Q: The target is a T9SS type A sorting domain-containing protein from Dinghuibacter.

Target sequence: MAPHRLYAQTSPLPNPDESEKVVKVYPVPAVTFVNFEFQKDYDKSNSLVIYNFIGKKVYETVSMPAKLTLNVSDYYRGLYIYQVRNKTGEIIDSGKFLVTK

Starting nanobody: QVQLQESGGGLVQAGDSLRLSCTTSGSTFRLIAVGWFRQAPGEEREFGASITSDGITDYADSVKGRFTISRDNAKNTVYLQMNSLKAEDTAVYYCAALVGLSSSSREFKTYWGQGTQVTVSS

In silico complex, binder last:
Amino acid sequence: MAPHRLYAQTSPLPNPDESEKVVKVYPVPAVTFVNFEFQKDYDKSNSLVIYNFIGKKVYETVSMPAKLTLNVSDYYRGLYIYQVRNKTGEIIDSGKFLVTK
Amino acid sequence: QVQLQESGGGLVQAGDSLRLSCTTSGSTFRLIAVGWFRQAPGEEREFGASITSDGITDYADSVKGRFTISRDNAKNTVYLQMNSLKAEDTAVYYCAALVGLSSSSREFKTYWGQGTQVTVSS
């Protein structure tokens, strides 16, 4: 048993957020602003939802632009999860970003 | 489906150190991050520190430089080394794990431990 492969290499599937990105999220970490910029498959009916680490929804829009700039200066520092959904509610991208001060 | 168990809390004096442990069990699917949160009586639960599956750490300003989060992959355990403890660090400390539920749905969930008490007397 290789001691250094356990956590990441025992995962059954790769993280879809790392391999099938539809949006670019930057900067990471974010201090004042974070951008969500579509790289492909943009549709004006796409929605964005952001959750904090404890699972509380902290942002939602139902018609995001191709580049959304979000002010996070009032967000608590920590890890956040985003989900991009199409018009039928299907998640087409998700991932994480960090807010720091 | 994922279970978290904290340990290592106790009563110590200001200036002392403690090491908290958070052991995860019951899952081989995608762990995204583990974090430590704390809650003093009458307060909301607040972020302390986190570590992602790819090793990125973050700390609240109140603990930065004093606390260190780390991970032992062989033991499925995340540690919070707490040095130079202050009375203000008195709280129940909870670990939380952010877990991807399935590759097809791209959904996630946060699982919580039951907490361990840390009391710092002066």

A: All structures and binding effects here are computed, and would need experiments to confirm them.

Q: Numbering each chain sequentially, what does R30G/F108Y do in the nanobody's CDR1 and CDR3?

A: The starting design has no reliable placement on the target, so its contacts are unknown. Removing arginine's side chain and adding a ring hydroxyl is predicted to diminish binding, and placement stays uncertain.

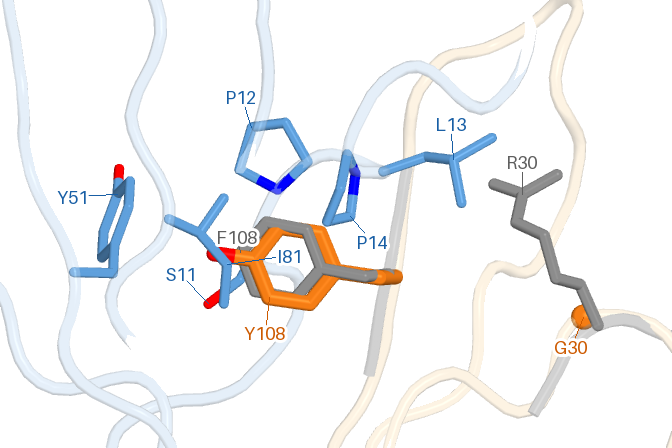
R30G/F108Y overlaid near target Pro14 and Tyr51, with old side chains gray, new ones orange and target residues blue. Throughout, dashed lines are the polar contacts of just the one model drawn; the text goes by what most predictions agree on, which may be fewer bonds.

Q: What about S104T/R106L, both in CDR3?

A: Predicted binding is about the same with the extra methyl and lost charge. No dependable pose emerges, and the start remains the current lead.

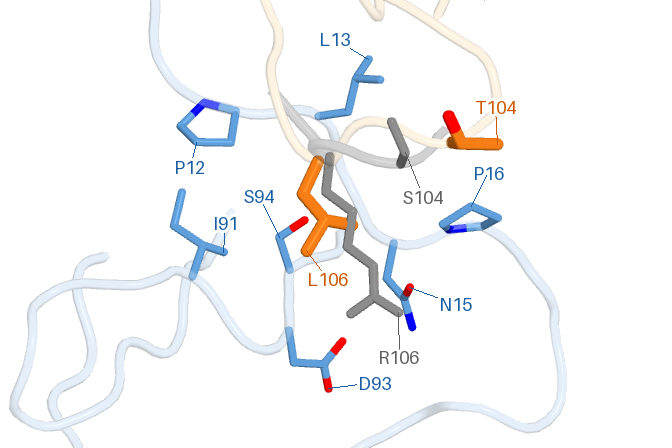
S104T/R106L overlaid near target Leu13, Pro16 and Ile91.

Q: And T28P/G35R in CDR1?

A: This variant is predicted to bind worse. Proline restricts the backbone and arginine adds charged bulk, but no trustworthy contacts explain the loss.

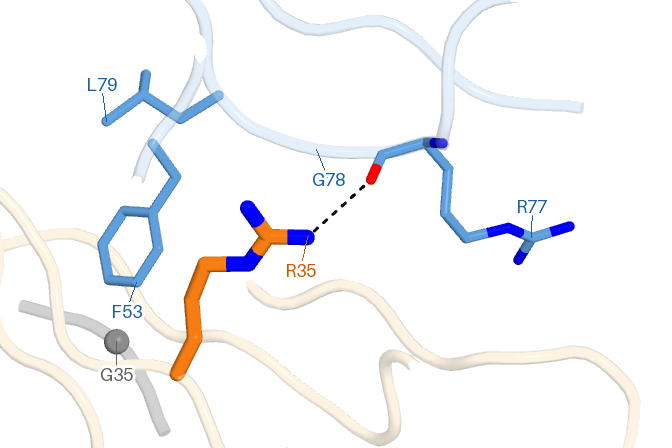
G35R with target Phe53 and Arg77.

Q: How does S103R/S104T fare in CDR3?

A: Adding a positive charge and a methyl leaves predicted binding essentially unchanged and the placement unresolved.

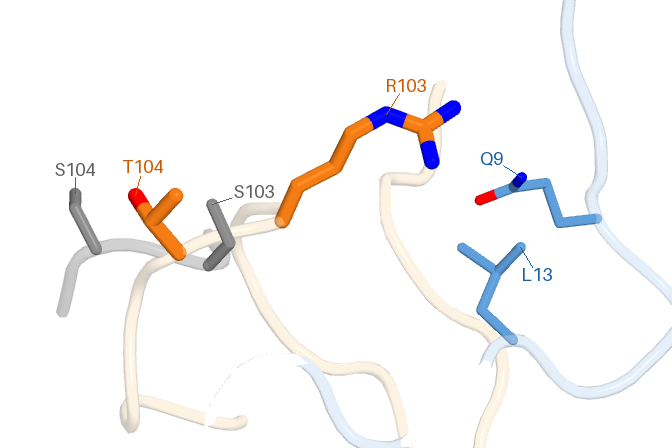
S103R/S104T overlaid near target Gln9 and Leu13.

Q: L31Y/A96Y/R106L puts tyrosines in CDR1 and CDR3 and removes a charge. What follows?

A: Predicted binding is weaker, with no settled interface to show why.

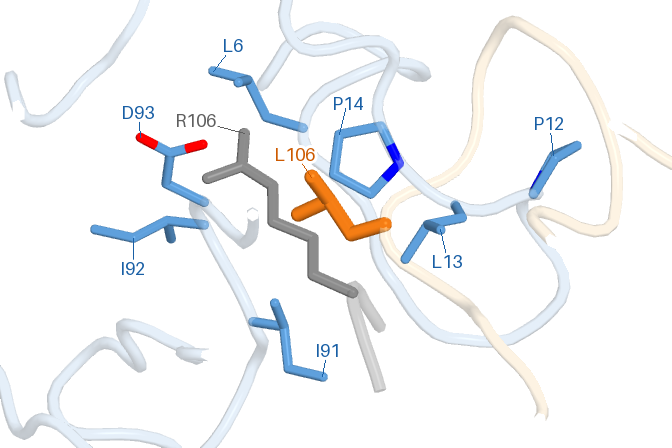
R106L with target Leu13 and Ile91.

Q: What if S50V/S53L makes two CDR2 serines hydrophobic?

A: Predicted binding hardly moves, and their partners remain unknown.

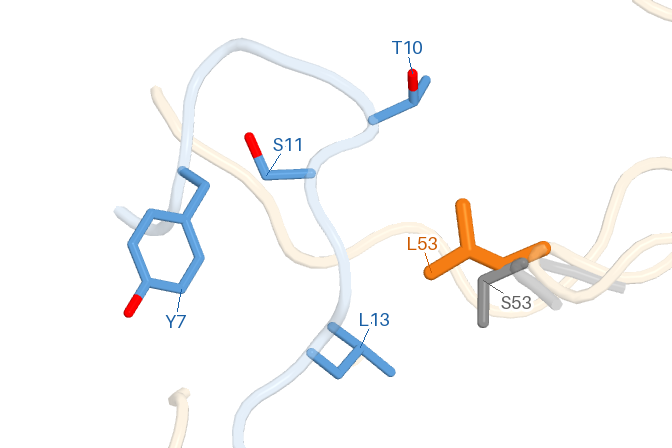
S53L with target Tyr7 and Leu13.

Q: What about enlarging CDR1 and CDR3 residues with A33R/G35T/L98F?

A: That is predicted to diminish binding. Crowding is possible, though the pose is too doubtful to tell.

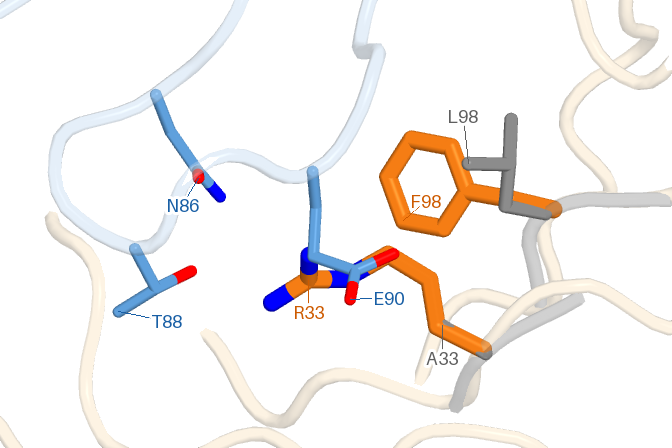
A33R/L98F overlaid near target Asn86 and Glu90.

Q: And D54W/F108N, adding an aromatic residue to CDR2 and removing one from CDR3?

A: It is predicted to bind worse than the start. Neither mutation can be tied to a reliable contact.

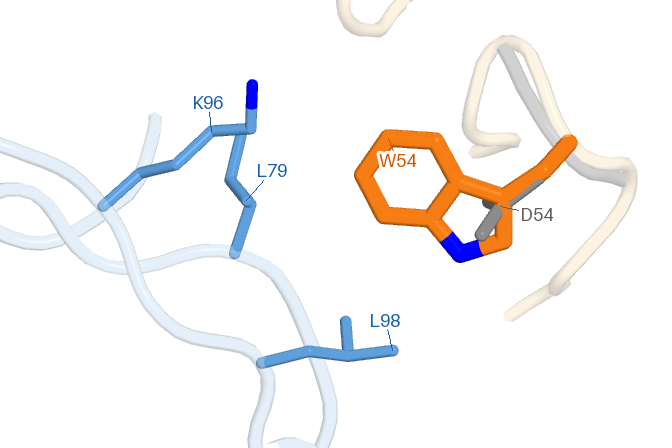
D54W overlaid near target Leu79 and Lys96.

Q: What does T28S/S105M do?

A: Trimming a CDR1 methyl and lengthening a CDR3 side chain gives similar predicted binding, still without a clear pose.

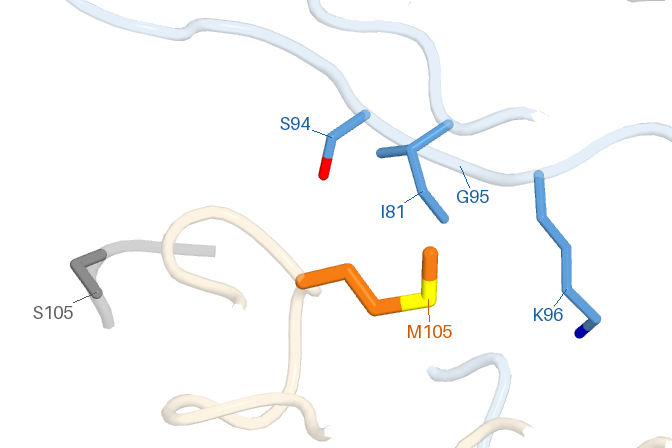
S105M overlaid near target Ile81 and Ser94.

Q: How about A33I/G35F, adding hydrophobic bulk to CDR1?

A: Predicted binding is weaker. These positions may have little room, but no contacts establish that.

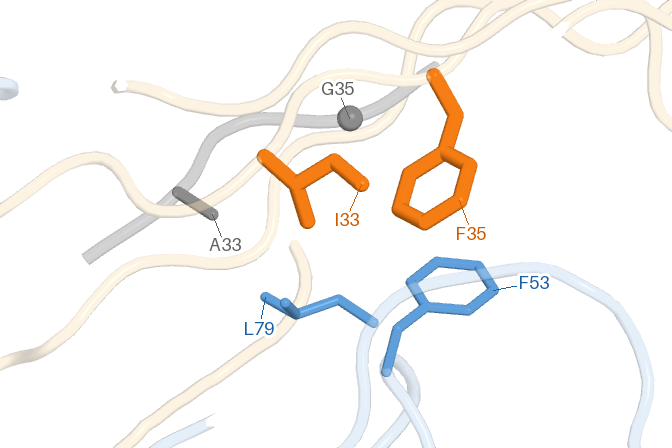
A33I/G35F with target Phe53 and Leu79.

Q: D58H/L98D removes an acid from CDR2 and adds one to CDR3. What happens?

A: The pair is predicted to diminish binding, for reasons the uncertain structure cannot reveal.

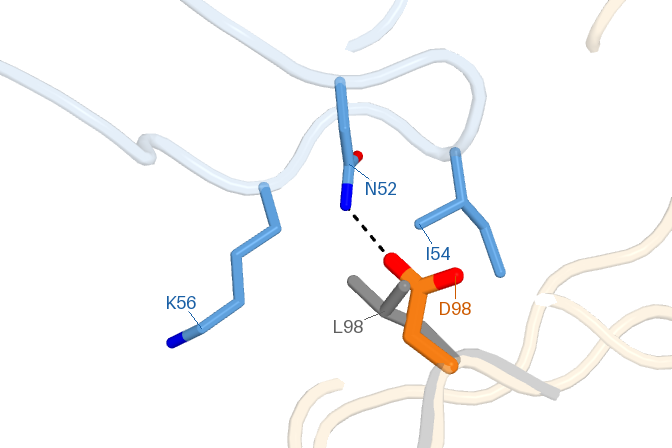
L98D overlaid near target Ile54 and Lys56.

Q: And R30Q/G35F/F108R, redistributing charge and aromatic bulk between CDR1 and CDR3?

A: The variant is predicted to bind worse and has no convincing placement. The start is still the current lead.

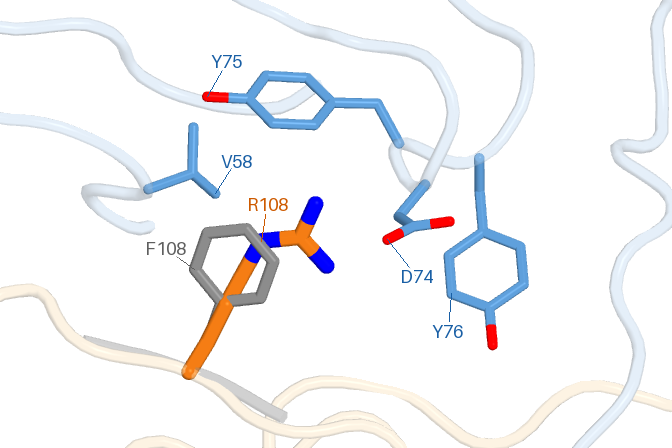
F108R overlaid near target Asp74 and Tyr75.

Q: What comes of L98A/G100Y/S104T in CDR3?

A: The old residues have no assignable partners. This combination is predicted to boost binding and becomes the current lead.

A defined pose now appears. Binder Ala98 rests against target Phe53, while binder Tyr100 lies against target Pro16 and hydrogen-bonds to target Ser94. Binder Thr104 only grazes target Leu13. Alanine may leave room for the phenyl ring, and tyrosine offers both a flat face for proline and a polar tip, although no mutation is isolated.

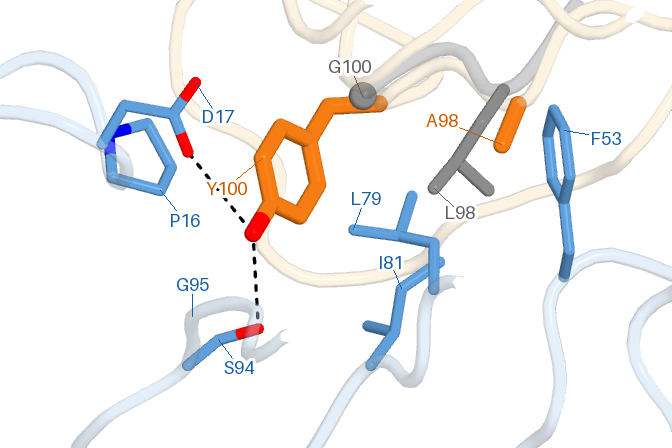
L98A/G100Y with target Pro16, Phe53 and Ser94.

Q: On that background, what about R30Q/T110Y?

A: Arg30 in CDR1 hydrogen-bonds to target Asn15 and leans on it and Pro16. Thr110 in CDR3 hydrogen-bonds to the backbone of target Phe53 and contacts target Ile54. Predicted binding is weaker after the swap, so neither mutation is kept. The pose becomes uncertain, perhaps because tyrosine cannot reproduce threonine's short reach to the backbone, though the glutamine may contribute.

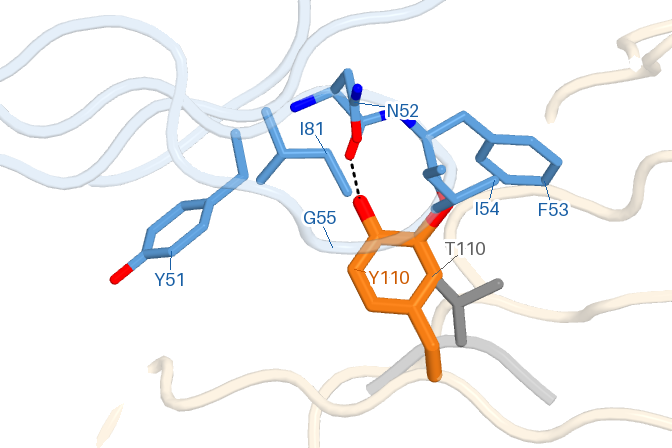
T110Y with target Phe53 and Ile54.

Q: And R30D/V34M, both in CDR1?

A: Binder Arg30 has those same contacts, while binder Val34 just brushes target Phe53. Predicted binding is about level, and the current lead stays. The new Met34 keeps that glancing contact, but binder Asp30 loses the hydrogen bond and only skims target Pro14 and Pro16. Tolerance of a charge reversal suggests the arginine's contacts are dispensable.

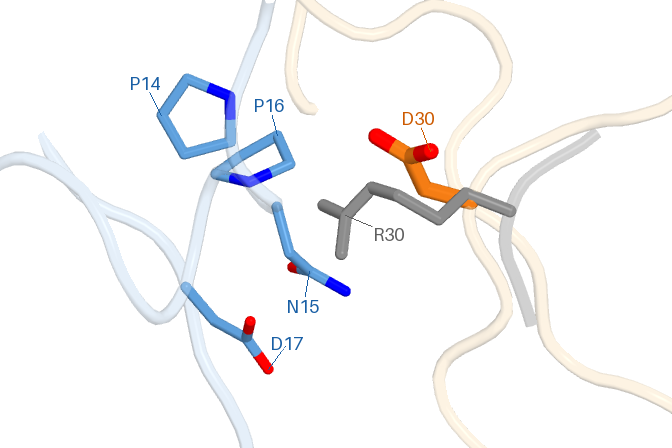
R30D with target Pro14, Asn15 and Pro16.

Q: What does S103R/R106Y do in CDR3?

A: Binder Ser103 has no consistent partner. Binder Arg106 lies against target Pro16, Ile91 and Ser94, its backbone hydrogen-bonding to target Gln83. The variant is predicted to bind far better and becomes the current lead.

The pose shifts. Binder Tyr106 retains those contacts, adds target Leu13, Ile92 and Asp93, and hydrogen-bonds to the backbone of target Pro14. Binder Arg103 forms a backbone-to-backbone hydrogen bond with target Leu13. An aromatic ring plausibly fills this largely nonpolar patch better than a flexible, charged arginine, but the gain belongs to the pair.

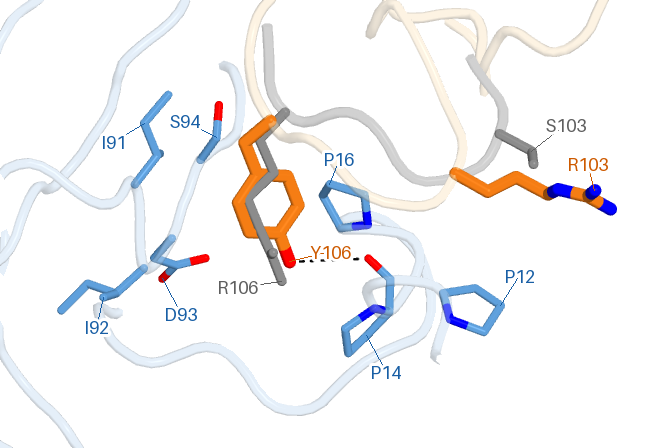
S103R/R106Y with target Pro14, Pro16 and Ile91.

Q: How does A33I/V34W/F108V compare?

A: In CDR1, Ala33 sits against target Phe53, which binder Val34 touches lightly. Phe108 in CDR3 nestles against target Tyr51, Gly55 and Ile81. Predicted binding is much weaker, so the current lead stands. No reliable pose survives. The larger residues may crowd target Phe53, while valine may be too short to cover the surface that phenylalanine did.

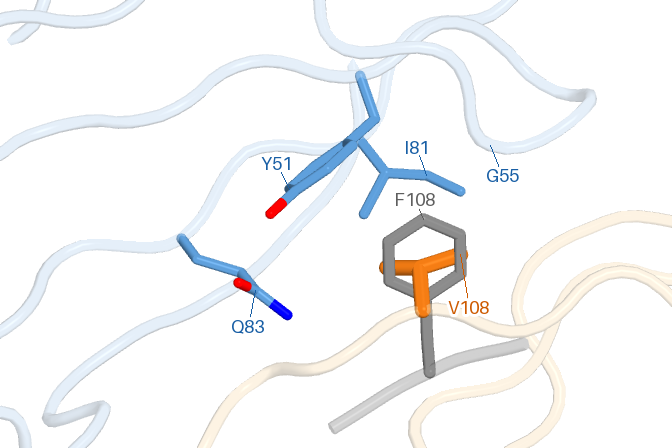
F108V laid onto the earlier pose, with target Tyr51, Gly55 and Ile81.

Q: What about D58E/R103G?

A: Asp58 in CDR2 forms a salt bridge with target Arg77 and contacts target Leu98, and Arg103 in CDR3 has its backbone bond to target Leu13. These mutations are predicted to diminish binding greatly and are dropped.

Binder Glu58 loses the salt bridge, scarcely reaching target Arg77 and Gly78, and binder Gly103 has no lasting contact. Binder Ile56 now settles against target Leu98 without making up the loss. Glutamate's extra length may misplace the charge, and glycine may loosen the loop; either could be responsible.

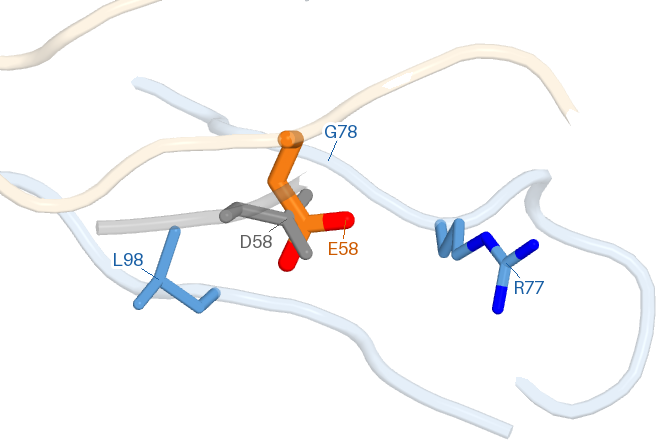
D58E with target Arg77, Gly78 and Leu98.

Q: And I32Q/I56M/A96Y, one in each CDR?

A: Binder Ile32 rests on target Ile81 and Lys96. Binder Ile56 and Ala96 lightly touch target Leu98 and Phe53, respectively. The variant is predicted to bind far worse and is not kept. Its placement is unclear, but polar glutamine may spoil a hydrophobic contact, and tyrosine may not fit where alanine did.

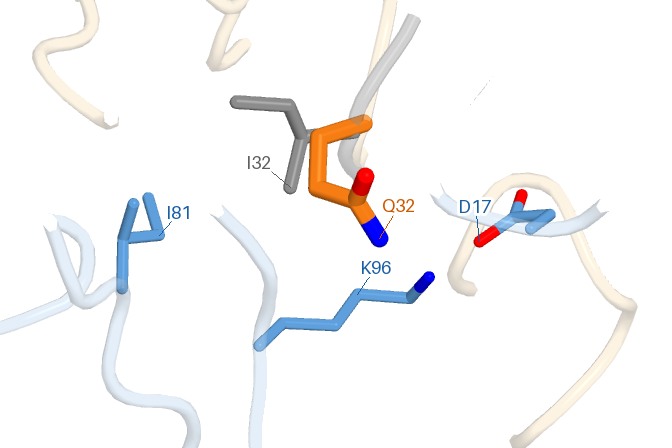
I32Q laid onto the earlier pose, with target Asp17, Ile81 and Lys96.

Q: Which design is best overall?

A: The one carrying L98A/G100Y/S103R/S104T/R106Y. Its predicted binding is far stronger than the start's, with moderate confidence in the modelled interface.

Its sequence: QVQLQESGGGLVQAGDSLRLSCTTSGSTFRLIAVGWFRQAPGEEREFGASITSDGITDYADSVKGRFTISRDNAKNTVYLQMNSLKAEDTAVYYCAAAVYLSRTSYEFKTYWGQGTQVTVSS

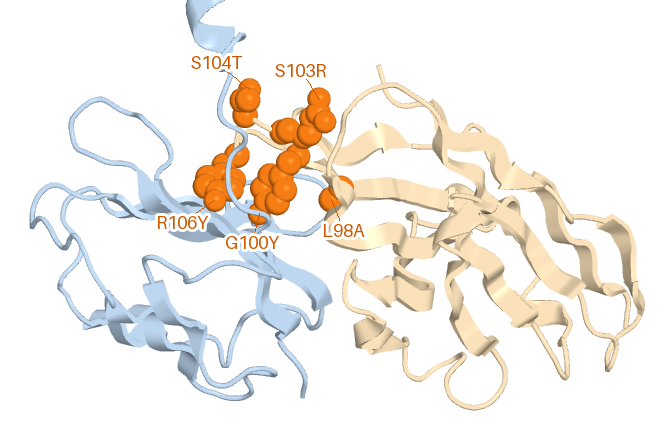
The final complex, target pale blue and binder pale orange, with side chains changed from the start as orange spheres.

Q: What does this target want from a binder?

A: The predictions favor CDR3 tyrosines at 100 and 106, which combine packing around target Pro16 and Ser94 with hydrogen bonds. They also favor small binder residues at 33 and 98 beside target Phe53, hydrophobic Ile32 and Phe108 against target Ile81, and a short hydrogen-bonding side chain at binder position 110. Binder Arg103 contributes a backbone bond, so its charge may not be the point.

The model adds salt bridges from binder Asp54 to target Lys96, binder Asp58 and Asp61 to target Arg77, and binder Glu107 to target Arg85. Framework Phe37 and Trp112 cover target Ile54.

In the binder, the predictions argue against enlarging 33, 35, 96 or 110, replacing Phe108, or lengthening Asp58 alongside glycine at 103. Because every variant combines mutations, each single-position preference remains an inference.